# An antibody interface with a deazaflavin-dependent oxidoreductase

The target is a nitroreductase family deazaflavin-dependent oxidoreductase from Actinomycetota, or possibly one domain of it. The site combines strands, helical residues and loops rich in acidic side chains.

Target sequence: MPMPKWWGHVNKRVFNPLTMALGKSPVLIHVGRVSGATYRTPLDAHPVDGGYLFILVYGSGSDWVRNVLAAGGARLRVDGREVELAAPRLLGEAEAFRALSEEVTRPPRLLRITEFLRMDLVTA

Starting antibody Fv: VH: EVQLVESGGGLVQPGGSLRLSCAASGFSVSDYAIHWVRKAPGKGLEWVARINLMQGSIRYADSVKGRFTISADTSKNTAYLQMNSLRAEDTAVYYCSRPLSTSQPALAYWGQGTLVTVSS VL: DIQMTQSPSSLSASVGDRVTITCRASQDIEIYLAWYQEKPGKAPKLLIYSATTLQSGVPSRFSGSRSGTDFTLTISSLQPEDFATYYCQQSKKSPLTFGQGTKVEIK

Structure prediction before any mutation:
């Protein structure tokens, strides 16, 4: 029996290397665009001026990215606190690297990652 | 627990060579950049070099470019700073350091340093 | 190269004083500014990263702020253990560069 196409999208979760062991990796809290359920996705979140930038290792078609775009935001658990993010938007490589430090560890160039997502902090 | 331990400092004549070691524990040198920072007597902190094995990237300060070589050995979990053609102004305490995380380049973890004295 | 101009070079203060140290970048470094504390015979200690974020284990009397390329470290009520030399450092672009340092001495 062939798996439904959406099974592949659910299983395309962003999985960061186990080098984020120690329980300190950021966790994105997002709402399923179909299910309405809450999902938690461990990922790298890169602080930038006024928000966070995300390197899309699995591309903009991944479920968490589509959920965030559909909901217009998400919550992020980072540095022992939870922040609210809004205004999700995809960025190209040039714009992303203007915002990021040269010293941020980036995926290997062989992977040819060219998609990035930015979200802004919601001030209370 | 993240730890960095420098060794290999000592007294050397101008034009001489030394190799510093930075033994890491609590993390793999293949996963995080390793930096060298120095503090000369009566002067401030000066960044010297960085190696990032995940990106295959090495950078040097202009003051040491061509004379110093940074490297790492993952089997020993150790980074090295080979210092050649040493000058009096290279006299300093040399620290190795690691960023807070792969997304936060601020240098959060430091060794206690190793003294290099370049004198006739 | 990005130059970090730090002022003052030294200051004298009493326990309980509010201390302000400034740092200016020669070009835009976004939020990639860190503050370090250095004491004689000890390695530098990270206080503030991303311009305003307090490092874990650092007392809340330390704070950082940013206005464009101007950055400020503030100690709201100086304690005896805060007499030290403080450095800013940019990590936006290689080569990484430090300010020249600010020595905080007891008055």
């Amino acid at each position: 029996m062939p798996m439904p196409k959406w099974w592949g999208h659910v299983n395309k979760r962003v999985f960061n290397p186990l080098t984020m062991a120690l329980g300190k990796s950021p966790v994105l809290i997002h709402v399923g665009r179909v299910s309405g359920a809450t999902y938690r996705t461990p990922l790298d979140a890169h602080p930038v001026d006024g928000g966070y930038l995300f390197i899309l290792v699995y591309g903009s078609g991944s479920d968490w990215v589509r959920n965030v775009l559909a909901a217009g935001g998400a919550r992020l658990r980072v540095d022992g606190r939870e922040v609210e993010l809004a205004a999700p938007r995809l960025l190209g490589e040039a714009e992303a690297f203007r915002a990021l430090s040269e010293e941020v560890t980036r995926p290997p160039r062989l992977l040819r990652i060219t998609e990035f997502l930015r979200m802004d902090l919601v001030t209370a | 627990e993240v730890q960095l331990v420098e060794s290999g400092g000592g007294l050397v004549q101008p034009g001489g060579s030394l190799r510093l070691s930075c033994a890491a524990s609590g993390f793999s040198v293949s996963d995080y950049a390793i930096h060298w920072v120095r503090k000369a007597p009566g002067k401030g902190l000066e960044w010297v070099a960085r190696i990032n094995l995940m990106q295959g990237s090495i950078r040097y300060a202009d003051s040491v470019k061509g004379r110093f070589t940074i490297s790492a050995d993952t089997s020993k979990n150790t980074a090295y700073l080979q210092m050649n053609s040493l000058r009096a102004e290279d006299t300093a305490v040399y620290y190795c350091s690691r960023p807070l995380s792969t997304s936060q380049p601020a240098l959060a973890y430091w060794g206690q340093g190793t003294l290099v004295t370049v004198s006739s | 190269d990005i130059q970090m101009t730090q002022s003052p070079s030294s200051l004298s203060a009493s326990v309980g004083d509010r201390v302000t140290i400034t740092c200016r970048a020669s070009q835009d470094i976004e939020i990639y500014l860190a503050w370090y504390q250095e004491k004689p015979g000890k390695a530098p200690k990270l206080l503030i990263y991303s311009a305003t974020t307090l490092q874990s284990g650092v007392p809340s009397r330390f704070s950082g702020s940013r206005s464009g390329t101007d950055f400020t470290l503030t100690i709201s009520s100086l304690q005896p253990e805060d007499f030290a030399t403080y450095y800013c450092q940019q990590s936006k672009k290689s080569p990484l560069t430090f300010g020249q340092g600010t020595k905080v001495e007891i008055k």

The prefixes H: and L: mark the antibody's heavy and light chains, and unprefixed residues belong to the target. Numbering is sequential along each chain. All structures, and every verdict on whether binding rises, falls or holds, are computed rather than measured.

## The loop from L100 to R106

Trial 1 makes H:R50G/H:M54L/L:Y32D/L:K92R. Initially H:R50 forms a salt bridge with E103, H:M54 rests on T105, and L:Y32 and L:K92 both touch L100 and hydrogen-bond to nearby backbone. What the set does, basically, is leave predicted binding as it was. The salt bridge disappears and L:D32 touches only S101, but the other two replacements preserve most of their contacts, which may cushion the loss.

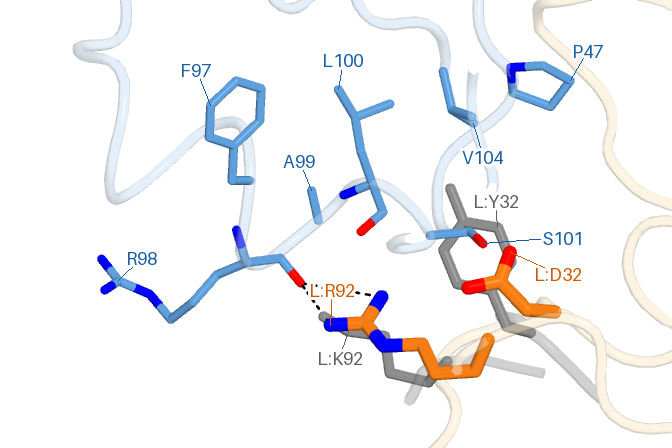
L:K92R and L:Y32D near P47 and R98 to S101, with old side chains gray, new ones orange and target residues blue. In every panel, a dashed line is a polar contact in that particular model; a bond that most other predictions lack is treated as absent in the text.

Trial 2 makes H:Y32R/L:Y32G. H:Y32 grazes T19, while L:Y32 hydrogen-bonds to the backbones of P47 and S101. Think of the pair as neutral for predicted binding. Neither replacement holds a steady contact, but the antibody shifts and H:D31 pairs with R13, perhaps compensating.

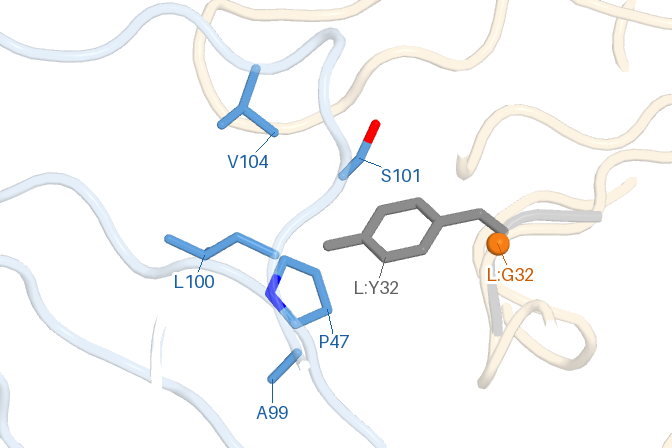
L:Y32G beside P47, L100 and S101.

Trial 3 makes H:S103L/L:I31N/L:Y32S/L:K92Y. H:S103 touches H46, L:I31 lies along P47 to D49, and the other two hold L100 and S101. By the model's reckoning, this variant binds far more weakly than the starting design. No reliable binding arrangement emerges, so contacts cannot tell us which mutation is responsible.

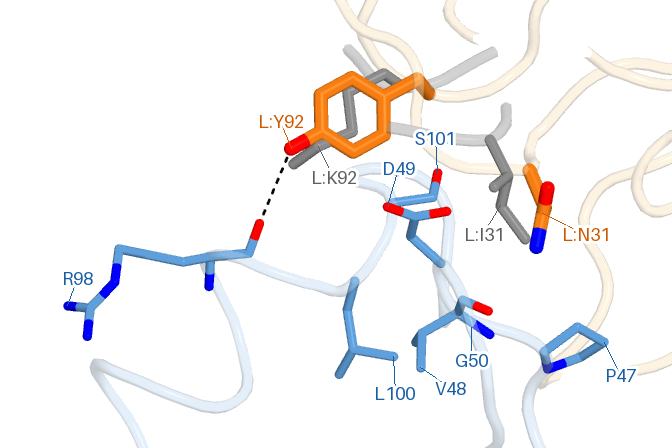
L:K92Y and L:I31N with P47 to D49, R98 and L100.

Trial 4 makes H:Q104G/L:S94Y. H:Q104 sits against P47, and the backbone of L:S94 hydrogen-bonds to E102. The prediction classes this mutant as affinity-reducing. The tyrosine adds a hydrogen bond to E103, but the glycine leaves P47, and a shift in pose rearranges the CDR-H2 contacts around T105. Either mutation could account for the decline.

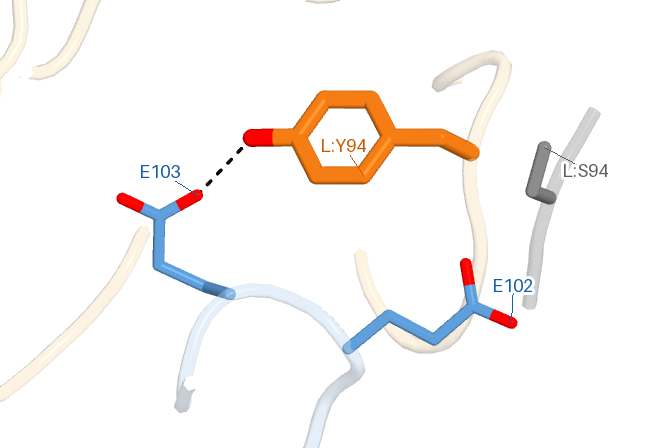
L:S94Y beside E102 and E103.

Trial 5 makes L:S91L, at a residue whose backbone hydrogen-bonds to S101. In essence, it leaves modelled binding unchanged. The bond survives, probably because it needs no particular side chain. New links from H:R59 and L:S94 to E102 bring no evident benefit.

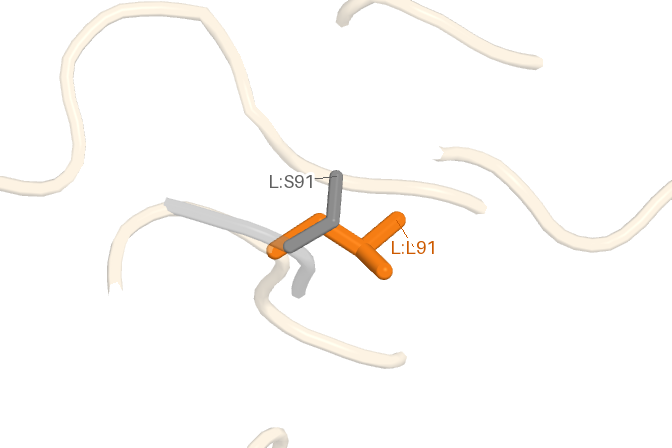
L:S91L, with no target residue close enough to be drawn.

Trial 6 makes H:M54V/H:Q55E/H:Q104E/L:K93R. H:M54 and H:Q55 lie against T105, the latter also against R106, while H:Q104 touches P47 and L:K93 touches E102. Think of this set as neutral for expected binding. H:E55 gains a hydrogen bond to the R106 backbone and H:V54 reaches P108, but H:E104 leaves P47 and L:K92 loses its bond to L100. Gains and losses may cancel.

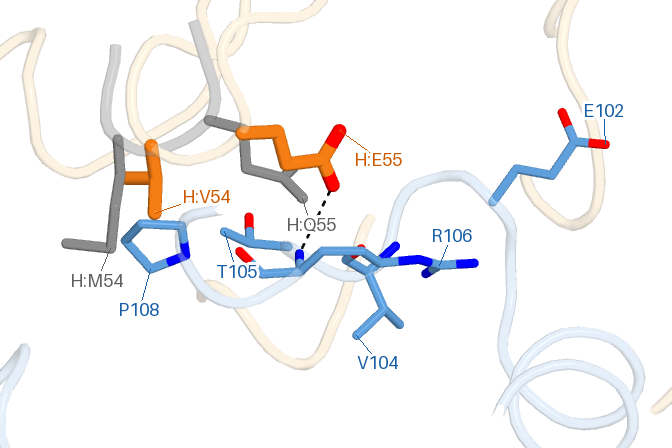
H:Q55E and H:M54V near T105, R106 and P108.

## The stretch from D44 to D49 and its neighbors

Trial 7, still built on the starting design, makes H:Q55D/H:S103T. The glutamine contacts T105 and R106, and the serine contacts H46. The model rates this variant a stronger binder, and it becomes the best design so far. H:D55 hydrogen-bonds to the R106 backbone, while H:T103 covers D44 to H46 and bonds to the A45 backbone. Elsewhere H:D31 pairs with K12, and H:T102 leaves T105. Aspartate is a good acceptor for a backbone NH, and threonine's extra methyl plausibly improves packing, but their contributions cannot be separated.

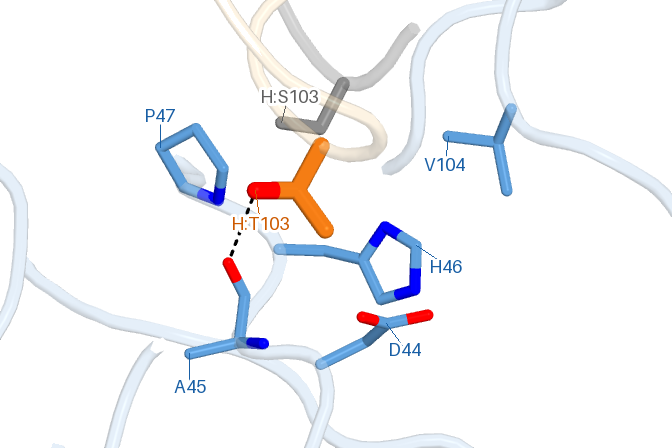
H:S103T beside D44, A45 and H46.

Trial 8 makes L:E30G. This glutamate, close to D49 in the starting design, now only brushes R98 and A99. The mutation is classed computationally as affinity-enhancing and is carried forward. Glycine makes only glancing contact with D49, so the likely benefit is the removal of negative charge near an acidic surface, although backbone freedom could also matter.

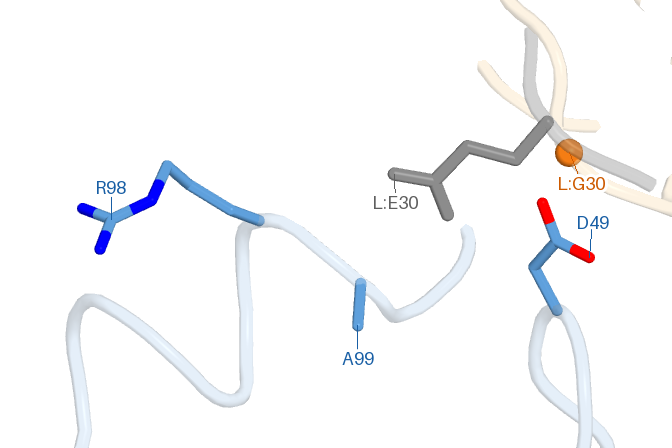
L:E30G with D49, R98 and A99.

Trial 9 makes H:M54Q/H:T102V/L:T53L/L:S91Y. At this stage H:M54 touches H9 and T105, H:T102 hydrogen-bonds to R13, L:T53 rests on D79, and L:S91 has its backbone bond to S101. What the set does, basically, is boost predicted binding, and all four mutations are kept. L:Y91 retains the backbone bond, the other three only skim the target, and L:Y32 gains a bond to the A99 backbone. These contacts do not readily explain the improvement.

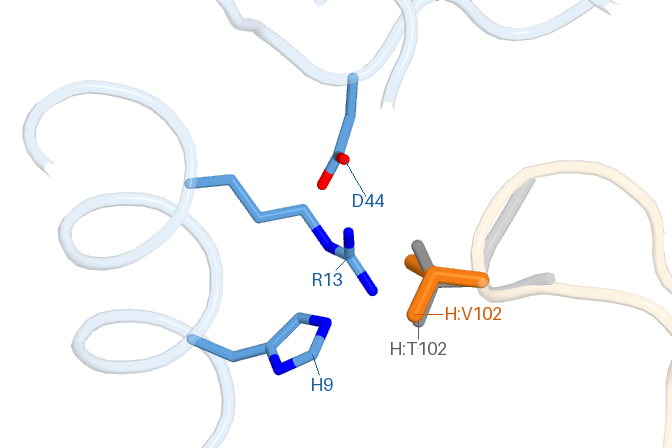
H:T102V with H9, R13 and D44.

Trial 10 makes L:Y32R. The tyrosine lies against L100 and S101 and hydrogen-bonds to the backbones of P47 and A99. Think of this as a large downgrade to predicted binding. Arginine keeps P47 and S101 but loses A99 and L100, and L:Y49 no longer packs against D79. Since aspartate and glycine are tolerated in earlier combinations, losing the ring is an incomplete explanation. A long cation may fit poorly here, or the current design may depend more on tyrosine.

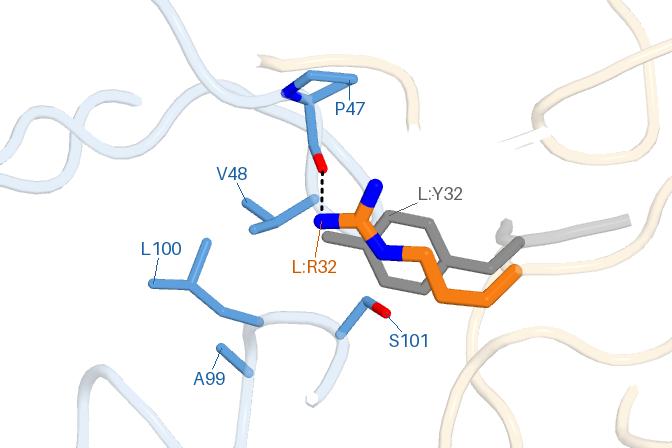
L:Y32R among P47, A99, L100 and S101.

## The flanks at T105 and D79

Trial 11 makes H:S30H/H:Q54M. The serine has no stable target contact, and the glutamine just reaches T105. By the model's reckoning, the variant binds about as well as the best design so far, which stays unchanged. Histidine finds no partner and methionine only grazes T105, suggesting that both positions are peripheral.

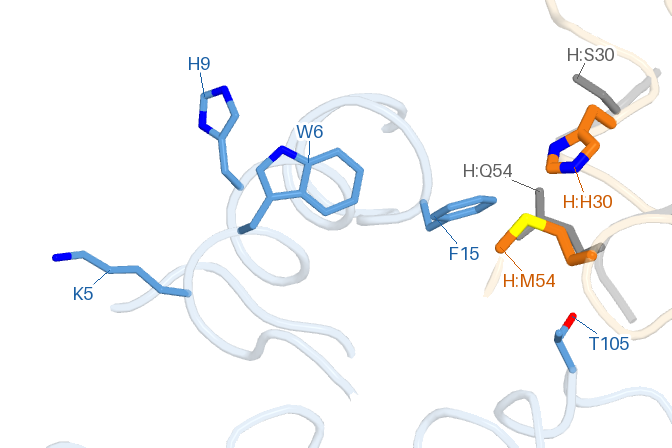
H:Q54M and H:S30H with W6, H9 and T105.

Trial 12 makes L:L53I, where leucine lightly touches D79 and R81. The predicted classification is affinity-neutral, and leucine stays. Isoleucine just brushes R81, so a change in branching probably matters little at so loose a contact.

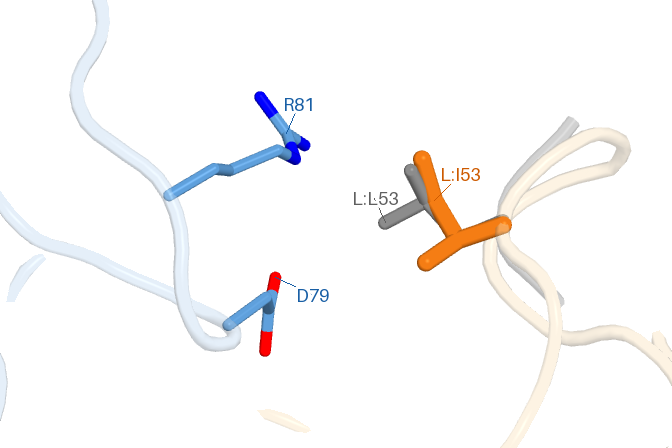
L:L53I near D79 and R81.

Trial 13 makes H:D55Q/L:Y91S, restoring two starting residues. H:D55 holds T105 and the R106 backbone, while L:Y91 bonds through its backbone to S101. What the pair does is sharply reduce predicted binding. Glutamine loses the R106 bond, and although serine keeps the S101 bond, L:Y32 loses its link to A99. Both losses plausibly contribute, but neither mutation is tested alone.

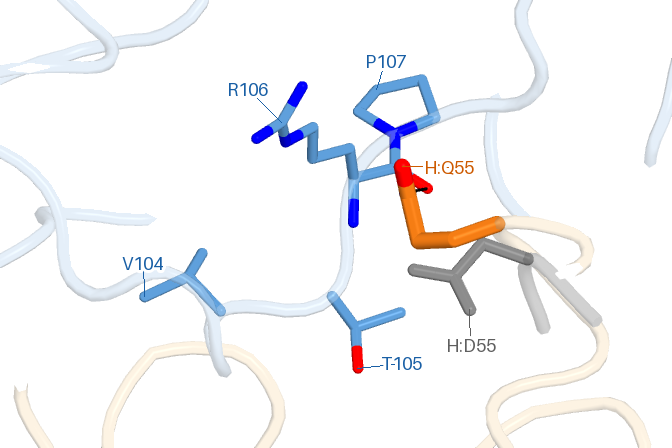
H:D55Q beside T105 and R106.

Trial 14 makes H:T103L/L:Y32W/L:Y49H/L:Y91K. H:T103 covers D44 to H46, L:Y32 bridges P47 and A99, L:Y49 hydrogen-bonds to D79, and L:Y91 bonds to S101. Think of the set as a large downgrade to computed binding. Leucine loses A45, tryptophan loses the P47 bond, and both L:H49 and H:Q104 lack a bond to D79, while lysine keeps the backbone bond. Several weakened contacts probably add up.

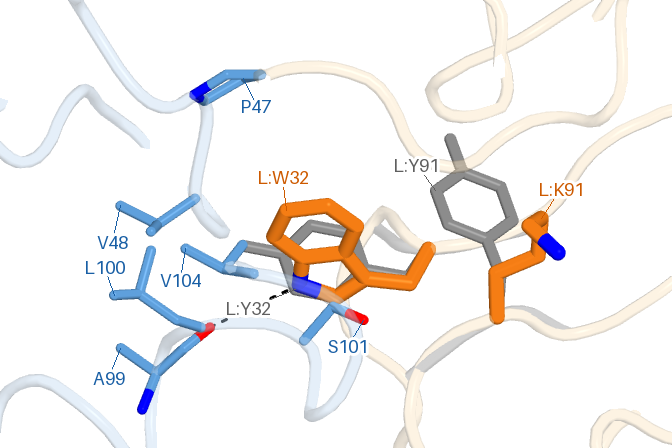
L:Y32W and L:Y91K with P47, A99, L100 and S101.

## The whole interface

The best design overall comes from trial 9 and carries H:M54Q/H:Q55D/H:T102V/H:S103T/L:E30G/L:T53L/L:S91Y. It is predicted to bind far better than the starting design, with a confidently modelled interface.

Final sequence: VH: EVQLVESGGGLVQPGGSLRLSCAASGFSVSDYAIHWVRKAPGKGLEWVARINLQDGSIRYADSVKGRFTISADTSKNTAYLQMNSLRAEDTAVYYCSRPLSVTQPALAYWGQGTLVTVSS VL: DIQMTQSPSSLSASVGDRVTITCRASQDIGIYLAWYQEKPGKAPKLLIYSATLLQSGVPSRFSGSRSGTDFTLTISSLQPEDFATYYCQQYKKSPLTFGQGTKVEIK

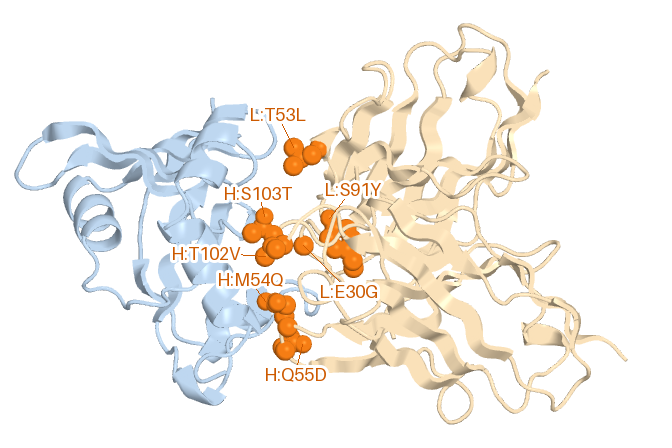
The final complex, with the target pale blue, the binder pale orange and side chains that differ from the start as orange spheres.

The predictions favor a binder that hydrogen-bonds to the target's exposed backbone: H:D55 to R106, L:Y32 to P47 and A99, and L:K92 to R98, L100 and E102. They also favor compact H:T103 against D44 to H46, though the evidence for it, H:D55 and L:Y91 comes only from combined mutations.

In the favored design, the target's acids meet cations or hydrogen-bond donors: L:R66 at D49, L:Y49 and H:Q104 at D79, and H:R50 at E103, although one combination tolerates losing that last pair. Positions H:54 and L:53 accept some variation. The predictions argue against glutamate at L:30 and arginine at L:32 and, less specifically, against combinations that put leucine at H:103 or strip contacts from both P47 and D79.